A nanobody against an archaeal DUF1858 domain-containing protein

The nanobody covers a mostly helical surface on its target, a DUF1858 domain-containing protein from Archaea. Nonpolar side chains and a tyrosine lie there beside polar and charged groups, including an aspartate, a glutamine and a lysine. All structures and binding effects described here are computed, not measured.

Target sequence: MKTKKRALKQLVTKNMKIMEVIERFPEVAPILMSYGLHCVGCYVSDIETIGQGAMNHGIDEETIDMMIKDANQIVLEGIKESDIDNRAN

Starting nanobody: QVQLQESGGGLVQAGGSLKLSCTASGLTSSLYHMGWFRQIARKKREFVASIFIKIGYTNYLDSVKGRFIISRDDAKNTLYLQMNSLKPEDTAVYYCAAADRPINPANSEQYDYWGQGTQVTVSS

Computed backbone of the complex, before any changes:
């Protein structure tokens, strides 16, 4: 079934707190760790945004943009796979 | 400490398919990322596709998404790029790349290990 395409809504942004994002979308944690954000349990992570954490780890803005793109892609793929799993696996 | 060897390039008509292979050897258990890049003439290497080794997450250049499929056979330490619906614009030298640390997987300058390249030529 073909539907009208719309711009995908960003569910993860660099201004969101790391802990909030991981609680809502656990599948994002492996993406962040793959980019070098290893310390999810640090006491500063309660208030630290994805952007702040990335900059504190020396990750430049171009890489932050790619990380956010990947985070949103994995979240959207997870939503679609949940729909497929309910019907086909 | 990682060596990469590509194969599978060649001449193909537009609309055709090719499957590239890249065999990795050495300390491959430490890899974080593998990917494919392509280069036309002396231009900067253009990102084509990447895979996060530990989690299997894949990403693609927009113009190849839906036509190219990156995959990996962990038992053979071999990365593949299935290239379908090929266009003359896909003509390039294709390179396999790998990194054993966290990087921006779309940034060719951050990969430490490279293959020799394999030529793909798509005739109209």
């Amino acid at each position: 079934m073909k539907t009208k395409k719309r711009a995908l809504k960003q569910l993860v942004t660099k201004n969101m707190k790391i802990m909030e994002v991981i609680e809502r979308f656990p599948e994002v944690a492996p993406i962040l760790m793959s980019y070098g954000l290893h310390c999810v349990g640090c006491y500063v992570s309660d208030i630290e945004t994805i952007g702040q954490g990335a900059m504190n780890h020396g990750i430049d803005e171009e890489t932050i943009d790619m990380m956010i793109k990947d985070a949103n892609q994995i979240v959207l793929e997870g939503i679609k796979e949940s729909d497929i799993d309910n019907r086909a696996n | 400490q990682v060596q990469l060897q590509e194969s599978g390039g060649g001449l193909v008509q537009a609309g055709g398919s090719l499957k590239l292979s890249c065999t990795a050897s050495g300390l491959t258990s430490s890899l974080y990322h593998m990917g494919w890049f392509r280069q036309i003439a002396r231009k900067k290497r253009e990102f084509v596709a990447s895979i996060f080794i530990k989690i299997g997450y894949t990403n693609y250049l927009d113009s190849v998404k839906g036509r190219f499929i990156i995959s990996r056979d962990d038992a053979k330490n071999t990365l593949y790029l299935q290239m379908n619906s090929l266009k003359p614009e896909d003509t390039a030298v294709y390179y396999c790349a790998a990194a054993d640390r966290p990087i921006n997987p779309a940034n060719s300058e951050q990969y430490d290990y490279w293959g020799q390249g394999t030529q793909v030529t798509v005739s109209s």

Residues are numbered sequentially along each chain, without an antibody numbering scheme. In the starting model, the binder's CDR2 places Phe52 against target Ile31, Ser34 and Tyr35, and Ile55 against target Pro30. Binder Tyr57, Thr58 and Asn59 meet the helix bearing target Asp70 and Gln73. From CDR3, Pro102 and Pro105 rest on target Tyr35, while Asn104 and Ala106 reach target Thr63 and Met66, respectively. Each step modifies the best design so far.

Step 1. P102R, in CDR3, is predicted to weaken binding. The binder's proline sits against target Tyr35 and Gly36, whereas the arginine variant cannot be placed reliably. A long, flexible, charged chain may be a poor substitute for a compact ring here. The starting design stays.

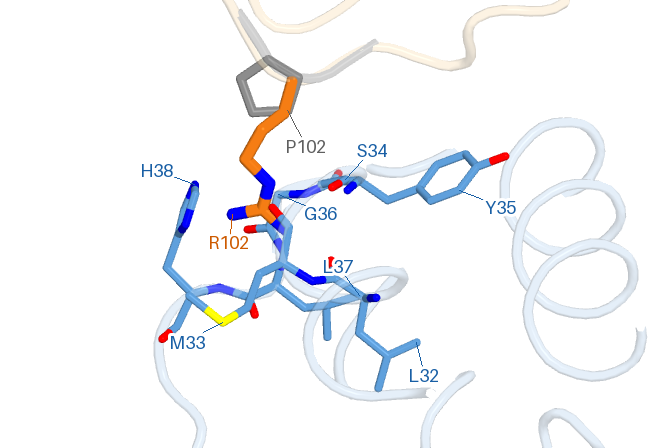
P102R laid onto the earlier pose, with the old side chain gray, the new one orange and target residues, including Tyr35 and Gly36, blue. The close-ups each come from a single predicted structure, whose polar contacts are dashed; the description keeps to bonds found in a majority of the models.

Step 2. With Y32Q, in CDR1, predicted affinity is higher. The binder's tyrosine only grazes target Ser34, and the glutamine makes no lasting contact with the target, so the contacts do not explain the gain. Gln32 is carried forward.

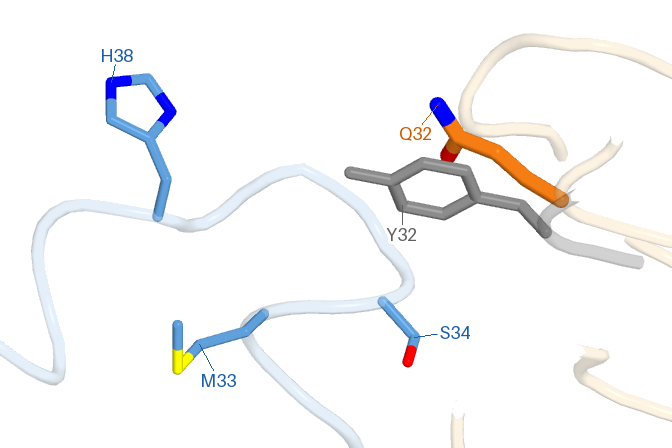
Y32Q with target Met33, Ser34 and His38.

Step 3. N59R, in CDR2, is predicted to be deleterious. Binder Asn59 lies against target Met66 and hydrogen-bonds to Asp70. Arginine forms a salt bridge with that aspartate but brings its positive charge near target Lys69. Binder Tyr57 also loses its hydrogen bond to Asp70, although binder Phe52 gains contact with target Ile31. Repulsion and the lost bond may outweigh the salt bridge in this setting, and the replacement is dropped.

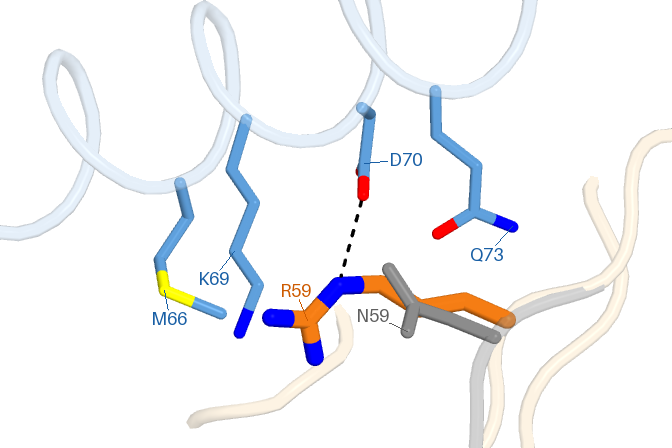
N59R with target Met66, Lys69, Asp70 and Gln73.

Step 4. Predicted affinity is much lower with I55G, in CDR2. The isoleucine covers target Pro30, and with glycine the model finds no dependable binding arrangement. Removing the side chain probably costs that nonpolar contact and may also loosen the loop. Ile55 is retained.

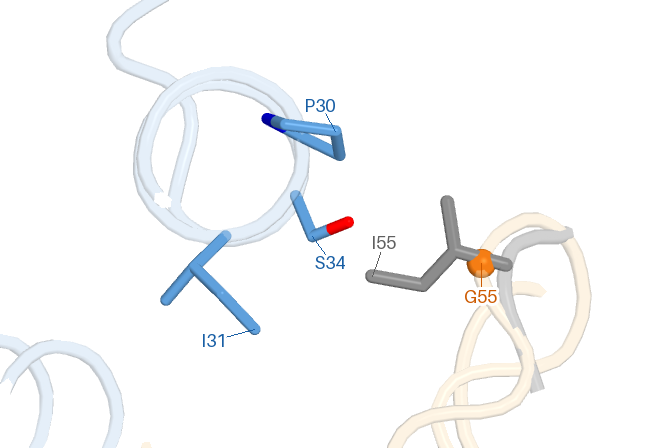
I55G laid onto the earlier pose, beside target Pro30, Ile31 and Ser34.

Step 5. Q110K, in CDR3, is predicted to be highly damaging. The glutamine only brushes target Thr63, yet the lysine variant has no well-defined position on the target. The replacement adds a positive charge, but so marginal a contact does not account for the size of the loss. Gln110 stays.

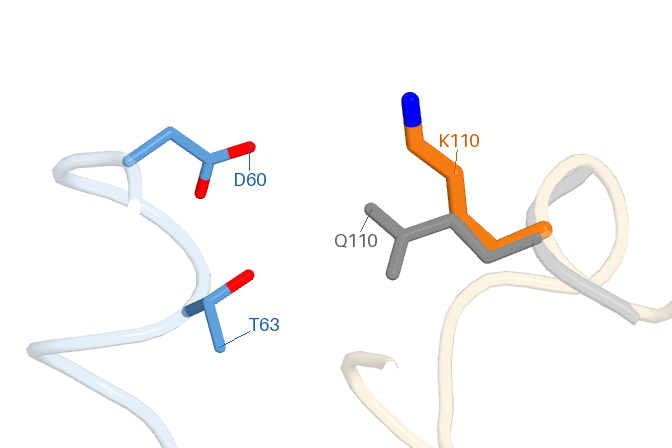
Q110K laid onto the earlier pose, near target Asp60 and Thr63.

Step 6. N104L, in CDR3, lowers predicted affinity. The asparagine rests on target Thr63, while the leucine meets target Pro30 and Met33, with the nanobody docked differently. Leucine may favor those nonpolar partners, but its contacts belong to another arrangement and cannot be read as additions to the old interface. Asn104 is kept.

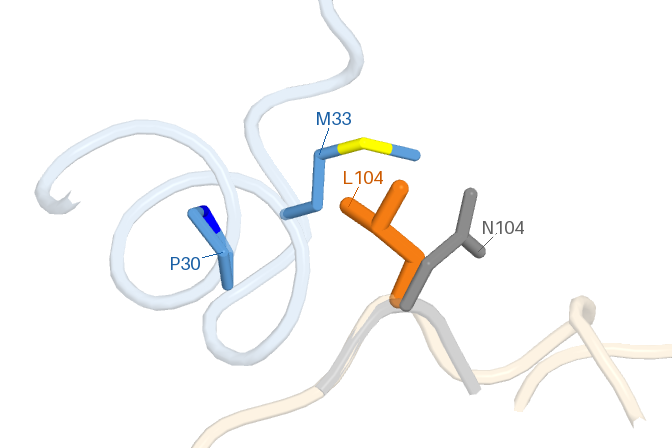
N104L with target Pro30 and Met33, the old binder laid onto the new pose.

Step 7. F52Y, in CDR2, is predicted to weaken binding greatly. In the best design so far, the phenyl ring lies against target Ser34 and Tyr35; with tyrosine, the binder's placement becomes uncertain. The only addition is a hydroxyl, which may lack room or a hydrogen-bond partner. Phe52 remains.

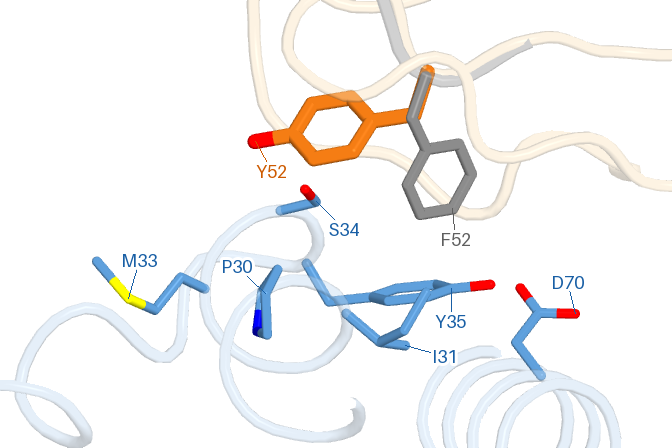
F52Y laid onto the earlier pose, with target Ile31, Ser34 and Tyr35.

Step 8. Y57T, in CDR2, is predicted to be strongly deleterious. The tyrosine spans target Ile31, Asp70, Gln73 and Ile74 and hydrogen-bonds to Asp70 and Gln73. The threonine variant yields no trustworthy complex. Threonine keeps a hydroxyl but is probably too short to cover the surface that the ring does, and it is not adopted.

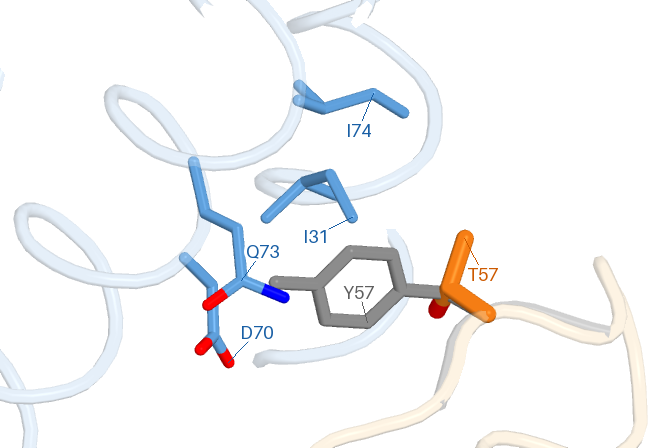
Y57T laid onto the earlier pose, with target Ile31, Asp70, Gln73 and Ile74.

Step 9. With N104R, predicted affinity is far lower. The asparagine's contact with target Thr63 gives way to an unresolved binding mode. Target Asp60 and Glu62 are nearby, but neighboring acids do not guarantee a place for a positive charge. Together with the leucine result, this suggests that the site suits a small polar residue. Asn104 stays.

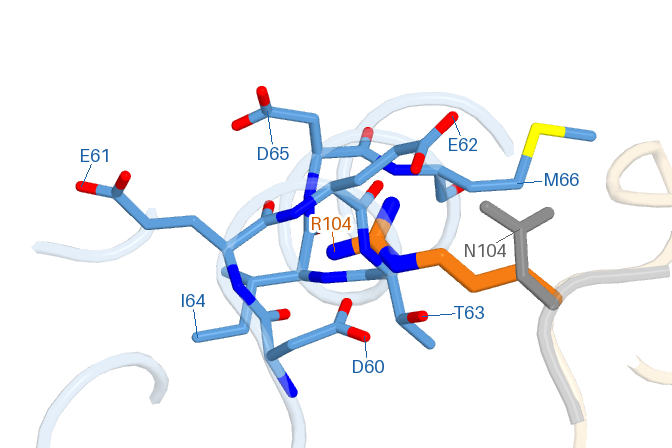
N104R laid onto the earlier pose, near target Asp60, Glu62, Thr63 and Met66.

Step 10. I55V is predicted to weaken binding. Valine still touches target Pro30, and binder Phe52 picks up a contact with target Ile31. The loss is smaller than with glycine, consistent with a position that benefits from nonpolar bulk: valine is one carbon short of isoleucine, while glycine has no side chain. Ile55 is kept.

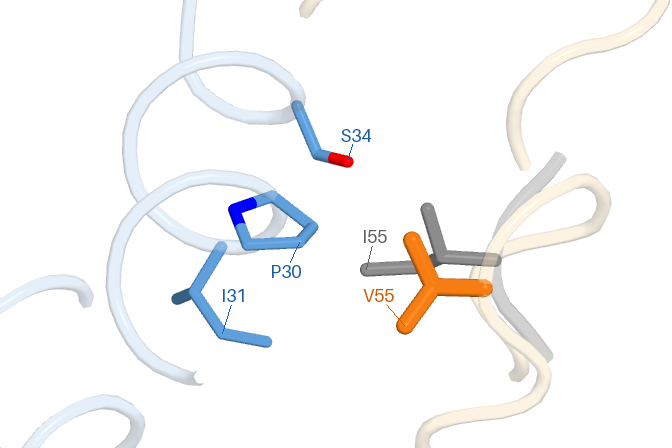
I55V with target Pro30, Ile31 and Ser34.

Step 11. F52L is predicted to be very damaging. Without the ring that meets target Ser34 and Tyr35, the nanobody cannot be docked with any certainty. Leucine is also hydrophobic, so the flat shape or aromatic character of phenylalanine seems to matter. The replacement is discarded.

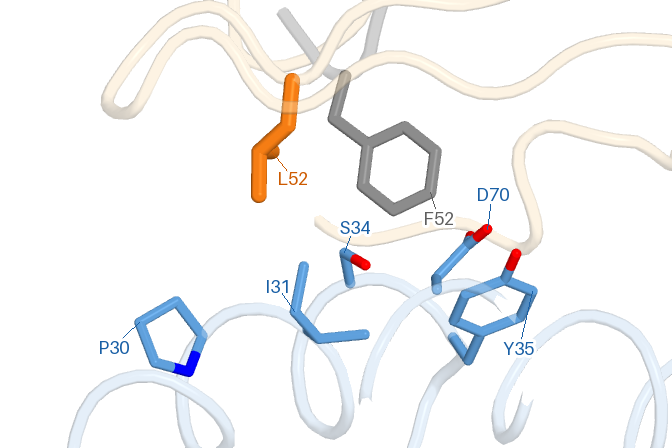
F52L with target Pro30, Ile31, Ser34 and Tyr35.

Step 12. Predicted affinity falls steeply with N59L. Asparagine touches target Met66 and hydrogen-bonds to Asp70, whereas the leucine variant has no settled position. Leucine is similar in size but cannot donate a hydrogen bond, so it may leave the carboxylate facing a nonpolar group. The best design so far is unchanged.

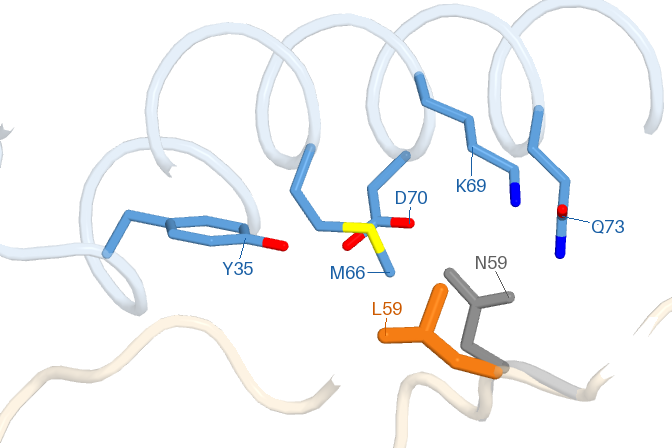
N59L laid onto the earlier pose, with target Met66, Lys69 and Asp70.

Step 13. P102L is predicted to be severely deleterious. Proline's contacts with target Tyr35 and Gly36 have no reliable counterpart in the leucine model. Since both a charged and a nonpolar replacement lose ground, proline's compact shape or its restraint on the CDR3 backbone is probably what counts. Pro102 remains.

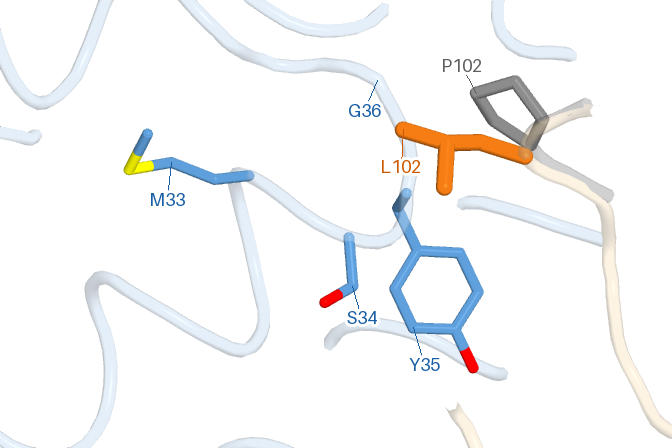
P102L laid onto the earlier pose, beside target Ser34, Tyr35 and Gly36.

Step 14. Y57F and N59R, made together, are predicted to strengthen binding greatly. Binder Phe57 keeps the ring's contacts with target Ile31, Asp70, Gln73 and Ile74 but gives up the hydrogen bonds to Asp70 and Gln73. Binder Arg59 lies against Asp70 and forms a salt bridge with it, in place of asparagine's hydrogen bond and contact with target Met66. The same arginine is unfavorable beside Tyr57 in step 3, so removing the hydroxyl may relieve competition for the aspartate. Both replacements are carried forward, and the credit goes to the pair.

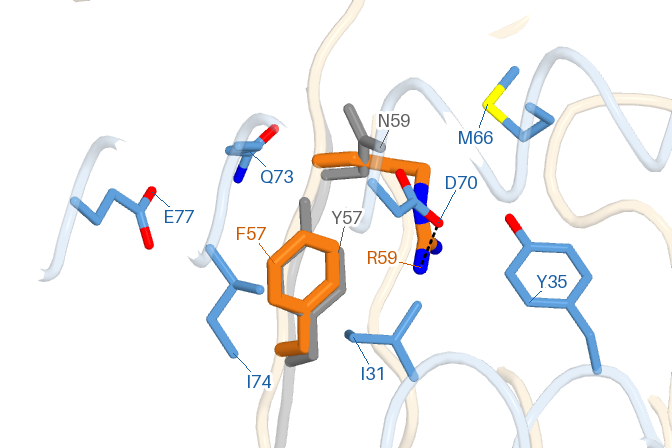
Y57F and N59R with target Ile31, Met66, Asp70, Gln73 and Ile74.

Step 15. I103S, in CDR3, is predicted to be beneficial. Both side chains make only glancing contact with target Tyr35, but binder Ala106 gains contact with target Met66. The effect may be indirect, with the smaller, polar serine letting the loop settle differently. Ser103 joins the best design so far.

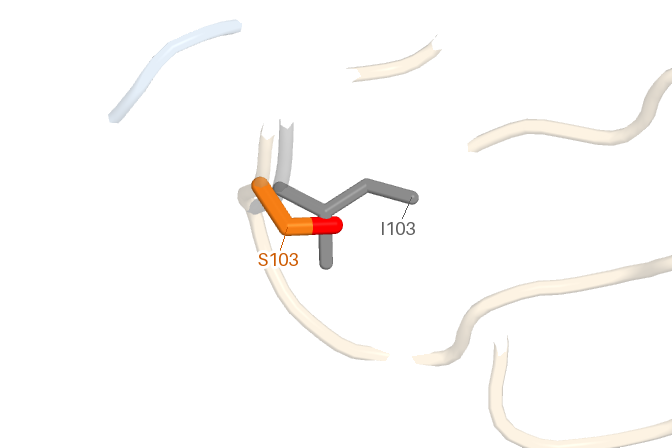
I103S, with no target residue near enough to be drawn.

Step 16. With F52W, predicted affinity is much lower. Phenylalanine fits against target Ser34 and Tyr35, while tryptophan leaves the binder's orientation in doubt. Its double ring may be too large. Taken with tyrosine and leucine, this points to a site selective for both size and shape. Phe52 stays.

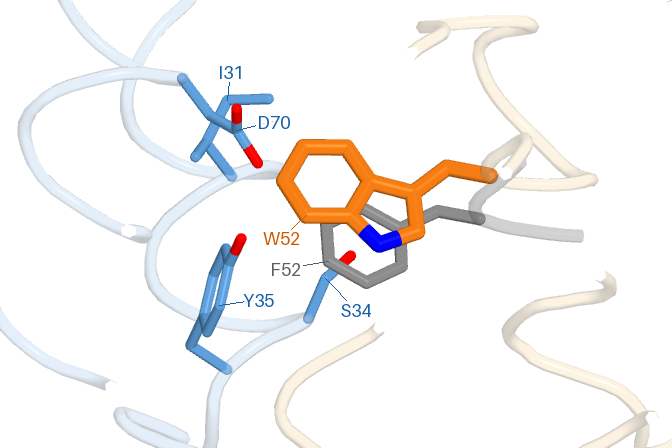
F52W with target Ile31, Ser34, Tyr35 and Asp70.

Step 17. R59N, which restores the starting residue, is predicted to weaken binding sharply. The salt bridge to target Asp70 is removed, and no convincing complex emerges. With phenylalanine at binder position 57, asparagine alone may be an inadequate partner for the aspartate. This supports the inference that the two positions depend on each other, and Arg59 is retained.

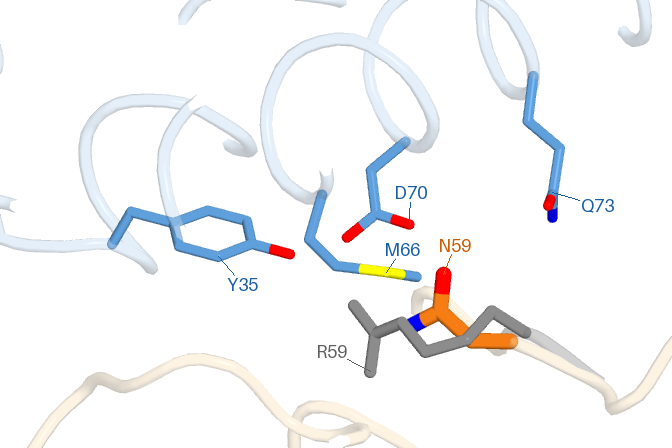
R59N laid onto the earlier pose, with target Met66, Asp70 and Gln73.

The best design overall comes from step 15 and carries Y32Q, Y57F, N59R and I103S. Its predicted affinity is far higher than that of the starting nanobody, and its interface is modelled with confidence.

Final nanobody: QVQLQESGGGLVQAGGSLKLSCTASGLTSSLQHMGWFRQIARKKREFVASIFIKIGFTRYLDSVKGRFIISRDDAKNTLYLQMNSLKPEDTAVYYCAAADRPSNPANSEQYDYWGQGTQVTVSS

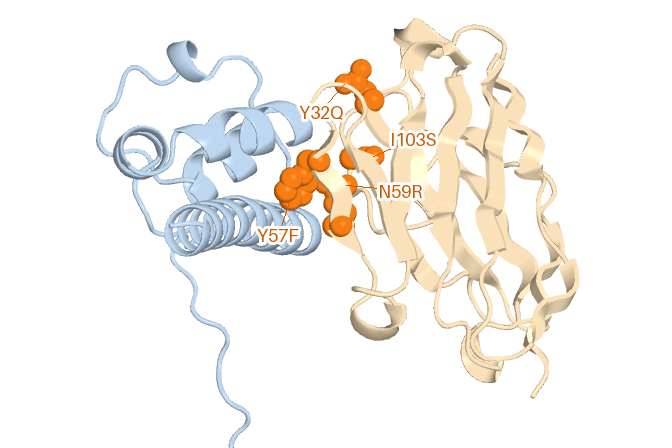
The whole final complex, with the target pale blue, the binder pale orange and the side chains that differ from the start as orange spheres.

The predictions favor a binder whose CDR2 combines closely fitted nonpolar side chains with a partner for target Asp70. Binder position 52 suits phenylalanine, against target Ser34 and Tyr35, and position 55 suits isoleucine, over target Pro30. Binder Phe57 covers target Ile31, Asp70, Gln73 and Ile74, while the backbone of binder Thr58 hydrogen-bonds to Gln73 and binder Arg59 forms the salt bridge to Asp70. Phe57 and Arg59 are best treated as a unit.

In CDR3, the favored design keeps compact residues: Pro102 on target Tyr35 and Gly36, Pro105 on Tyr35, Asn104 on target Thr63 and Met66, and Ala106 on Met66. The roles of Thr58, Pro105 and Ala106 rest on modelled contacts alone, since none is varied. Away from the main contacts, glutamine is favored at binder position 32 and serine at 103.

The predictions argue against tyrosine, leucine or tryptophan at binder position 52, shortening residue 55, losing the ring at 57 and placing leucine at 59. They also disfavor arginine or leucine at 102 and 104, lysine at 110, and separating Arg59 from Phe57.